A phenylalanine projects from a helix of our target, a rhodanese domain-containing protein from Lactobacillus, into a site that also offers a loop histidine and a pair of glutamates. Facing it is an antibody Fv. Every structure and binding outcome here is a prediction from a modelled interface, not a measurement.

Target: MHKISTKTLKKILLDNPNIHLIDVRTPIEFAFGHVPESINFPVEEINQFNFPKDDKYYFICHAGSRAKHACNQLQKRGYTNITHVTDGFSSWNGEVESGF

Starting antibody: VH: EVQLQESGPSLVKPSQTLSLTCSVTGDSEDVDDLSWIRKFPGNKLEYMGYINFRDLVDYHPSLKSRISITRDTSKNQHYLQLSSVTTEDTATYYCANSDGVYWGEGTLVTVSA VL: DIVLTQSPATLSVTPGDSVSLSCRASQSVDRILHWYQQKSHESPRLLIKYASIRNSGIPSRFSGSGSGTDFTLSINSVETEDFGMYFCQQDNQLPLTFGGGTKLEIK

Numbering is sequential along each chain and follows no antibody scheme. Each variant is compared with the working design, the best so far.

## Arginine and leucine

Would heavy-chain Arg54→Leu / light-chain Leu96→Ile disrupt binding to the target?

Result: Yes, predicted binding is severely disrupted. Arg54, in CDR-H2, hydrogen-bonds to the backbone of target Phe89 and Trp92, while Leu96, in CDR-L3, rests against target Ile28. The variant cannot be placed reliably. A leucine side chain cannot donate those hydrogen bonds, a plausible cause, though either mutation could contribute.

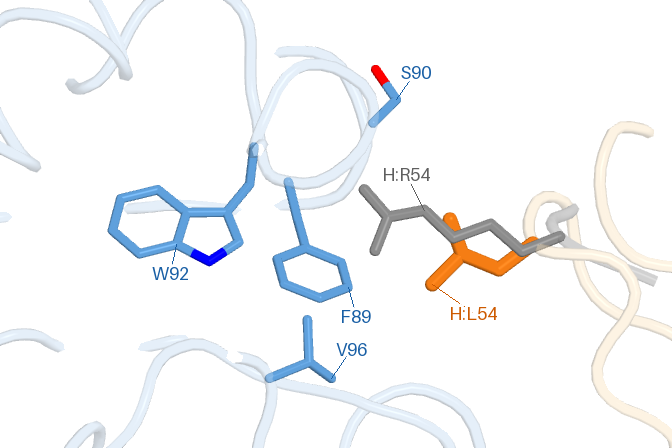
Heavy-chain Arg54→Leu beside target Phe89 and Trp92, with the old side chain gray, the new one orange and target residues blue. Throughout, dashed lines are the polar contacts of just the one model drawn; only those that persist from model to model count as bonds in the text.

## Two polar replacements

Would the heavy-chain Arg54→Thr / light-chain Ile53→His variant be preferred over the working design?

Result: No, the working design is predicted to bind far better. No dependable pose emerges. Threonine is probably too short to reach the backbone that arginine holds, but histidine also replaces a CDR-L2 side chain lying against target Glu44 and Glu45, so the effects cannot be separated.

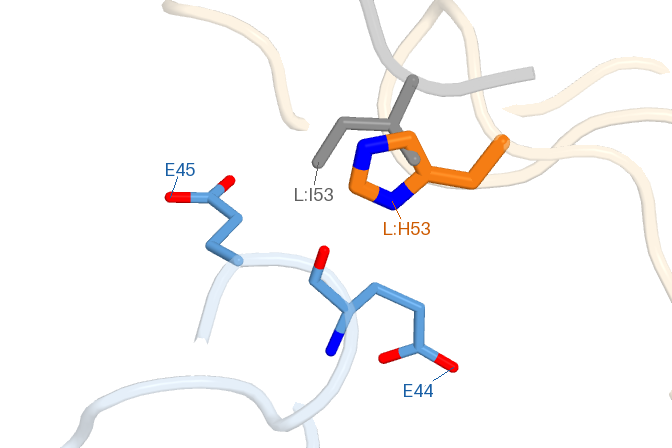
Light-chain Ile53→His beside target Glu44 and Glu45.

## Serine in CDR-L2

Is light-chain Tyr50→Ser a gain-of-affinity mutation?

Result: No, it sharply reduces predicted affinity. The tyrosine spreads across target Pro27, Pro42, Glu44 and Glu45; with serine, docking becomes uncertain. Serine keeps a hydroxyl but lacks the ring, suggesting that a broad face against the prolines matters.

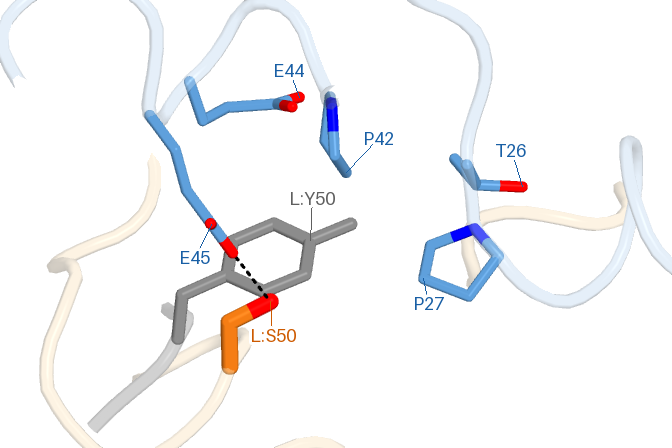
Light-chain Tyr50→Ser among target Pro27, Pro42, Glu44 and Glu45.

## Two aliphatic replacements

Would heavy-chain Glu29→Ala / light-chain Tyr50→Ile disrupt binding?

Result: Yes, modelled binding is badly disrupted, with no trustworthy pose. Alanine trims a CDR-H1 residue that touches target Ala63, and isoleucine replaces the ring over the target prolines. Hydrophobicity alone may not substitute for a flat aromatic surface, although this pair cannot establish that.

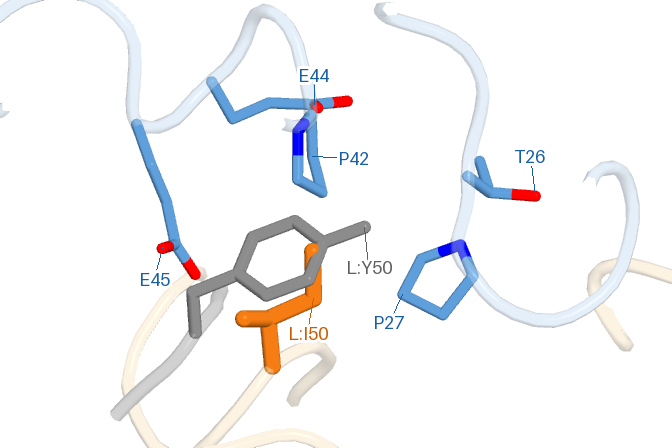
Light-chain Tyr50→Ile among target Pro27, Pro42, Glu44 and Glu45.

## Neighbouring acids

Would heavy-chain Asp33→Thr be preferred for engaging the target?

Result: No, the working design is expected to bind much better. Asp33, in CDR-H1, sits near target Glu29, so removing its charge might seem to relieve repulsion. Yet the variant finds no convincing placement, and the contacts do not explain why.

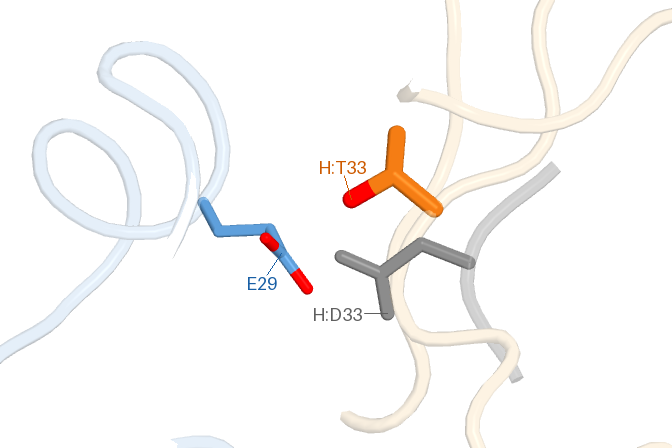
Heavy-chain Asp33→Thr beside target Glu29.

## Two light-chain loops

Does light-chain Arg31→Trp / Gln93→Leu bring a gain in affinity?

Result: No, computed affinity falls steeply. Arg31, in CDR-L1, forms a salt bridge with target Glu45, whereas Gln93, in CDR-L3, only grazes target Phe100. The variant has no reliable pose. Losing the positive charge is the likelier cause, but neither mutation is tested alone.

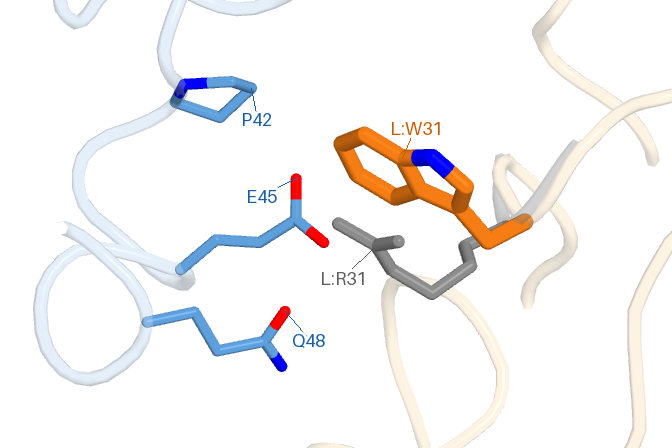
Light-chain Arg31→Trp, laid onto the earlier design's pose, beside target Pro42, Glu45 and Gln48.

## Serine in CDR-H2

Would heavy-chain Phe53→Ser disrupt binding?

Result: Yes, predicted binding suffers greatly. Phe53 nestles against target His62, Phe89 and Ser90, and its replacement leaves the complex poorly defined. A small polar side chain probably cannot cover this largely aromatic patch.

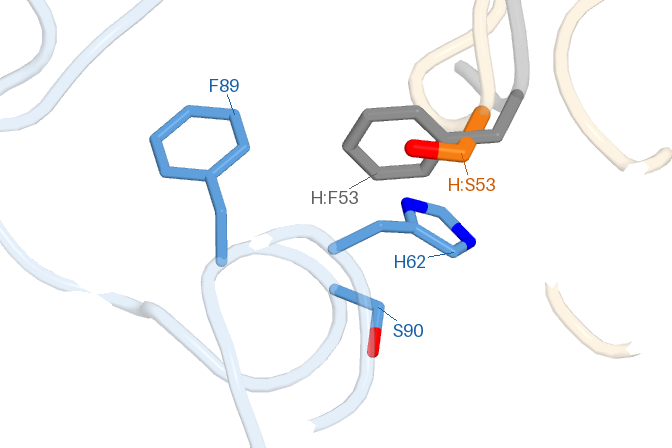
Heavy-chain Phe53→Ser beside target His62, Phe89 and Ser90.

## An indole beside phenylalanine

Would heavy-chain Asn52→Trp be preferred over the working design?

Result: No, the working design binds far better in the prediction. Asn52, in CDR-H2, lies against target Phe32, the helix phenylalanine. Rings can stack when they have room, but no credible pose appears here, so tryptophan may be too bulky.

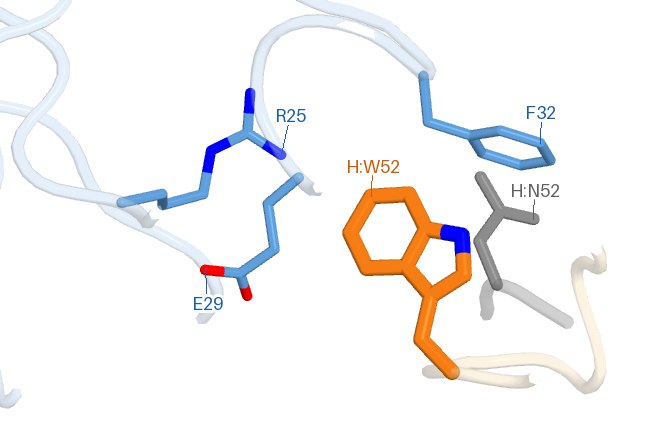
Heavy-chain Asn52→Trp beside target Arg25, Glu29 and Phe32.

## A phenol beside histidine

Is heavy-chain Asp32→Tyr a gain-of-affinity mutation?

Result: Yes, predicted affinity improves. This CDR-H1 aspartate both touches and hydrogen-bonds to target His62. Tyrosine gives up the hydrogen bond but keeps the packing, and its ring plausibly offers histidine a broader surface. The mutation is carried forward into the working design.

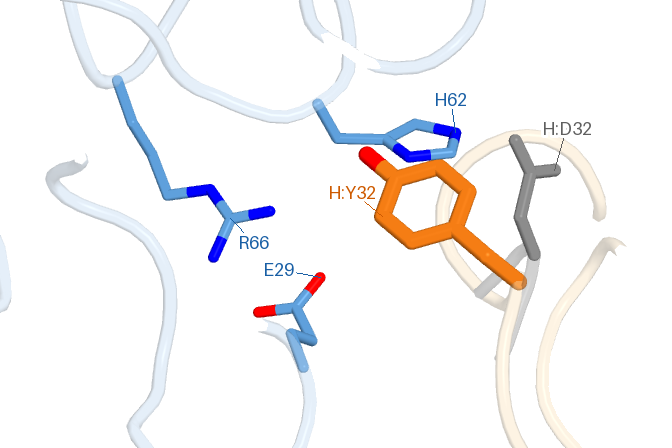
Heavy-chain Asp32→Tyr beside target Glu29, His62 and Arg66.

## Phenylalanine facing phenylalanine

Would heavy-chain Asn52→Phe disrupt binding?

Result: Yes, computed binding is heavily disrupted. Asparagine fits against target Phe32, whereas phenylalanine, like tryptophan, leaves the antibody without a settled position. The two results suggest little room for a ring here.

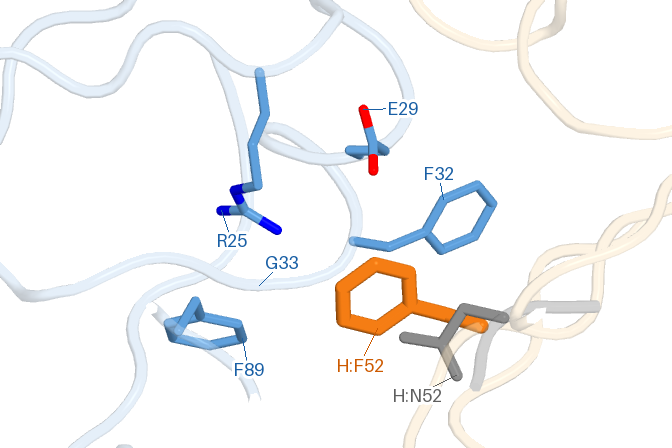
Heavy-chain Asn52→Phe near target Glu29, Phe32 and Phe89.

## Smaller side chains in CDR-H2

Would the heavy-chain Tyr50→Ser / Asp58→Gly variant be preferred?

Result: No, the working design is predicted to bind better. Heavy-chain Tyr50 meets target Ile28 and Phe32, but serine reaches only Phe32. Asp58 also leans on Phe32, while glycine merely brushes it and target Phe100. Light-chain Leu94 loses its Phe32 contact too. Together the mutations seem to loosen the enclosure around that ring.

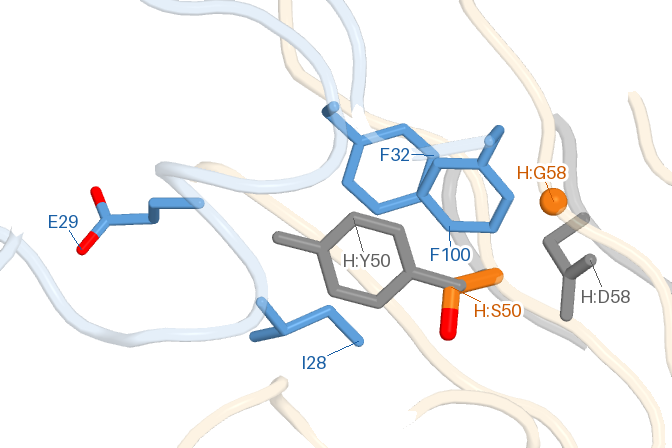
Heavy-chain Tyr50→Ser / Asp58→Gly around target Ile28, Phe32 and Phe100.

## A larger ring in CDR-L2

Is light-chain Tyr50→Trp a gain-of-affinity mutation?

Result: No, it reduces modelled affinity. Tryptophan retains the contacts with target Pro27, Pro42, Glu44 and Glu45. Elsewhere, however, heavy-chain Tyr50 parts from target Ile28, heavy-chain Asn52 parts from target Phe32, and light-chain Lys49 stops packing against Glu44. Accommodating the larger ring may shift the whole antibody.

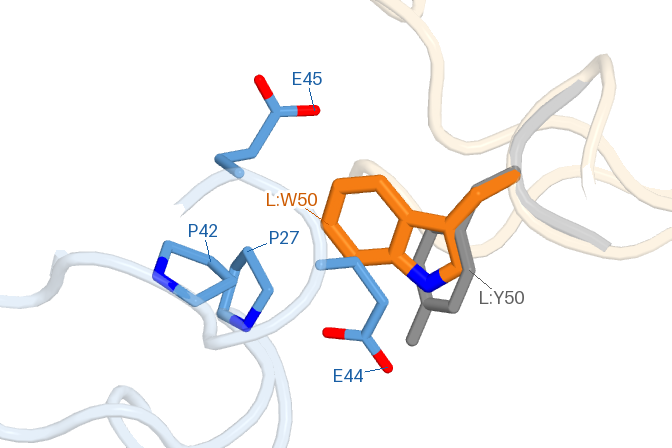
Light-chain Tyr50→Trp among target Pro27, Pro42, Glu44 and Glu45, with the old binder laid onto the new pose.

## A charge reversal

Would heavy-chain Arg54→Glu disrupt binding?

Result: Yes, predicted binding deteriorates drastically, and no clear pose remains. This time position 54 changes alone. Glutamate cannot donate arginine's hydrogen bonds to the backbone of target Phe89 and Trp92. A need for a long donor would fit the leucine and threonine variants as well.

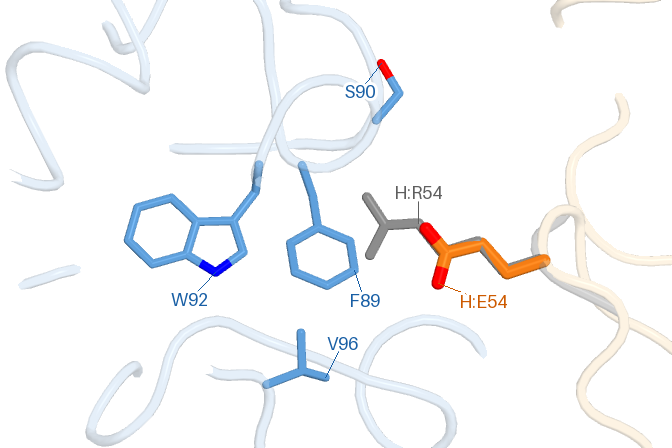
Heavy-chain Arg54→Glu, laid onto the earlier design's pose, beside target Phe89 and Trp92.

## Histidine and leucine in CDR-H2

Would heavy-chain Tyr50→His / Asp58→Leu be preferred for engaging the target?

Result: No, the working design is expected to bind better. Histidine still touches target Ile28 and Phe32, and leucine still touches Phe32, but light-chain Leu94 again loses that ring. Keeping the same partners apparently does not guarantee the same fit; which mutation matters is unresolved.

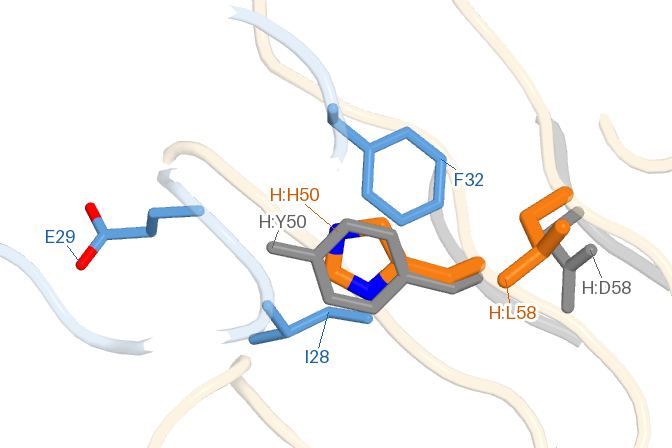
Heavy-chain Tyr50→His / Asp58→Leu around target Ile28, Glu29 and Phe32.

## An amide beside histidine

Is heavy-chain Tyr32→Gln a gain-of-affinity mutation?

Result: No, predicted affinity drops. Where tyrosine rests on target His62, glutamine only skims it. Tyrosine has now outperformed both aspartate and glutamine, supporting the inference that its ring contributes something beyond removal of a negative charge.

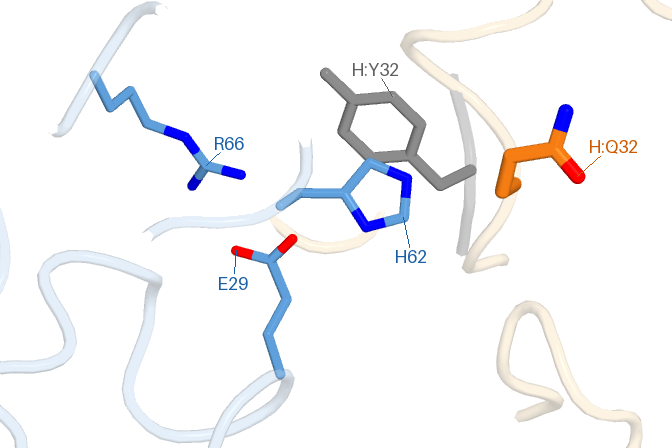
Heavy-chain Tyr32→Gln beside target Glu29, His62 and Arg66.

## A loop and the framework

Would heavy-chain Tyr50→Leu / light-chain Lys49→Tyr disrupt binding?

Result: Yes, modelled binding weakens. Leucine keeps target Phe32 but loses Ile28. Lys49, a framework residue, forms a salt bridge with target Glu44 in the working design; tyrosine preserves only the packing. Light-chain Tyr50 also loses target Pro27. Any of these losses could contribute.

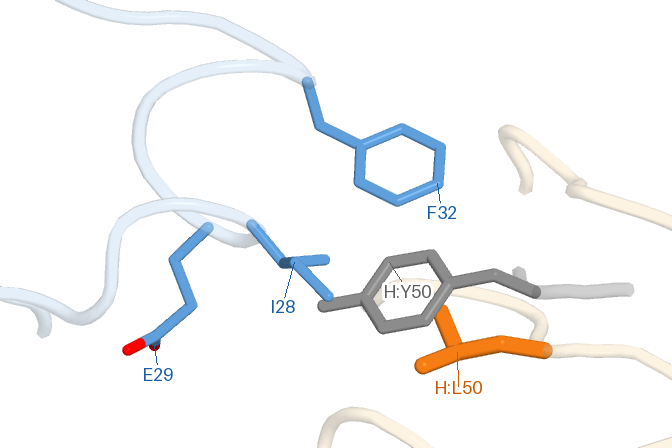
Heavy-chain Tyr50→Leu beside target Ile28, Glu29 and Phe32.

## One larger, one smaller

Would the heavy-chain Asn52→Trp / light-chain Lys49→Gly variant be preferred?

Result: No, the working design has far better predicted binding. The variant cannot be docked with confidence. Glycine cannot bridge to target Glu44, but tryptophan beside target Phe32 was already very costly in the starting design and may suffice to explain this.

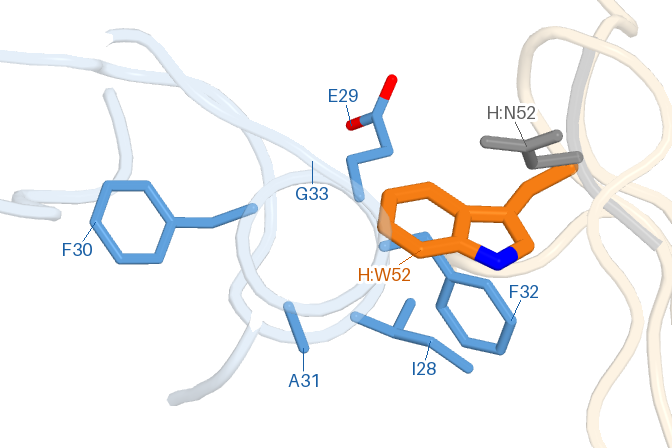
Heavy-chain Asn52→Trp, laid onto the earlier design's pose, near target Ile28, Glu29 and Phe32.

## Tyrosine and lysine

Does heavy-chain Asp30→Tyr / light-chain Ser52→Lys bring a gain in affinity?

Result: Yes, computed affinity improves, and both mutations are kept. Neither position, in CDR-H1 and CDR-L2 respectively, touches the target consistently before or after, and heavy-chain Leu56 even loses contact with target Phe32. The contacts therefore do not explain the gain. A more positive antibody might suit this acidic site, but that is conjecture, and neither mutation can take sole credit.

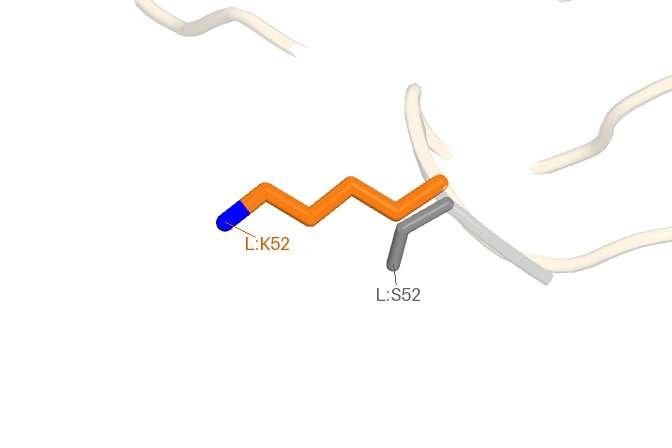
Light-chain Ser52→Lys, with no target residue close enough to be drawn.

## What the target asks for

The best design carries heavy-chain Asp30→Tyr / Asp32→Tyr and light-chain Ser52→Lys. Its interface is confidently modelled, and it is predicted to bind far better than the start.

Final antibody: VH: EVQLQESGPSLVKPSQTLSLTCSVTGDSEYVYDLSWIRKFPGNKLEYMGYINFRDLVDYHPSLKSRISITRDTSKNQHYLQLSSVTTEDTATYYCANSDGVYWGEGTLVTVSA VL: DIVLTQSPATLSVTPGDSVSLSCRASQSVDRILHWYQQKSHESPRLLIKYAKIRNSGIPSRFSGSGSGTDFTLSINSVETEDFGMYFCQQDNQLPLTFGGGTKLEIK

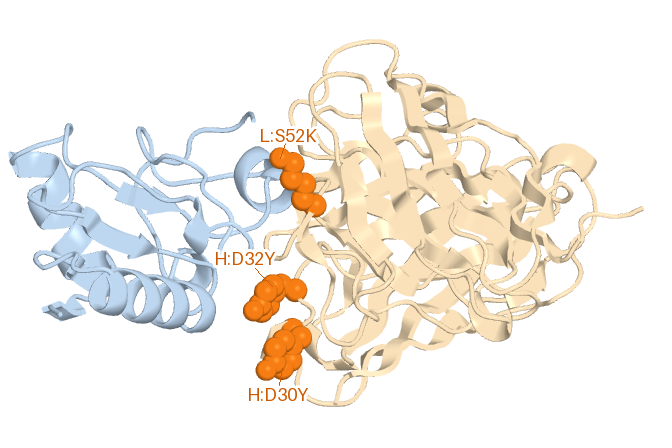
The final complex, with the target pale blue, the antibody pale orange and side chains that differ from the start as orange spheres.

On the heavy chain, the predictions favor aromatic rings at positions 32 and 53 against target His62, and arginine at 54 to reach the backbone of target Phe89 and Trp92. Around target Ile28 and Phe32, they favor heavy-chain Tyr50 with compact Asn52 and Asp58, although positions 50 and 58 change only in paired mutations.

On the light chain, they favor tyrosine at 50 over the target prolines. Arg31 and Lys49 supply positive partners for target Glu45 and Glu44 and appear worth keeping, again on evidence from pairs.

The predictions discourage rings at heavy-chain 52, shrinking or enlarging light-chain Tyr50, and exchanging heavy-chain Asp33 for threonine merely because another acid lies nearby.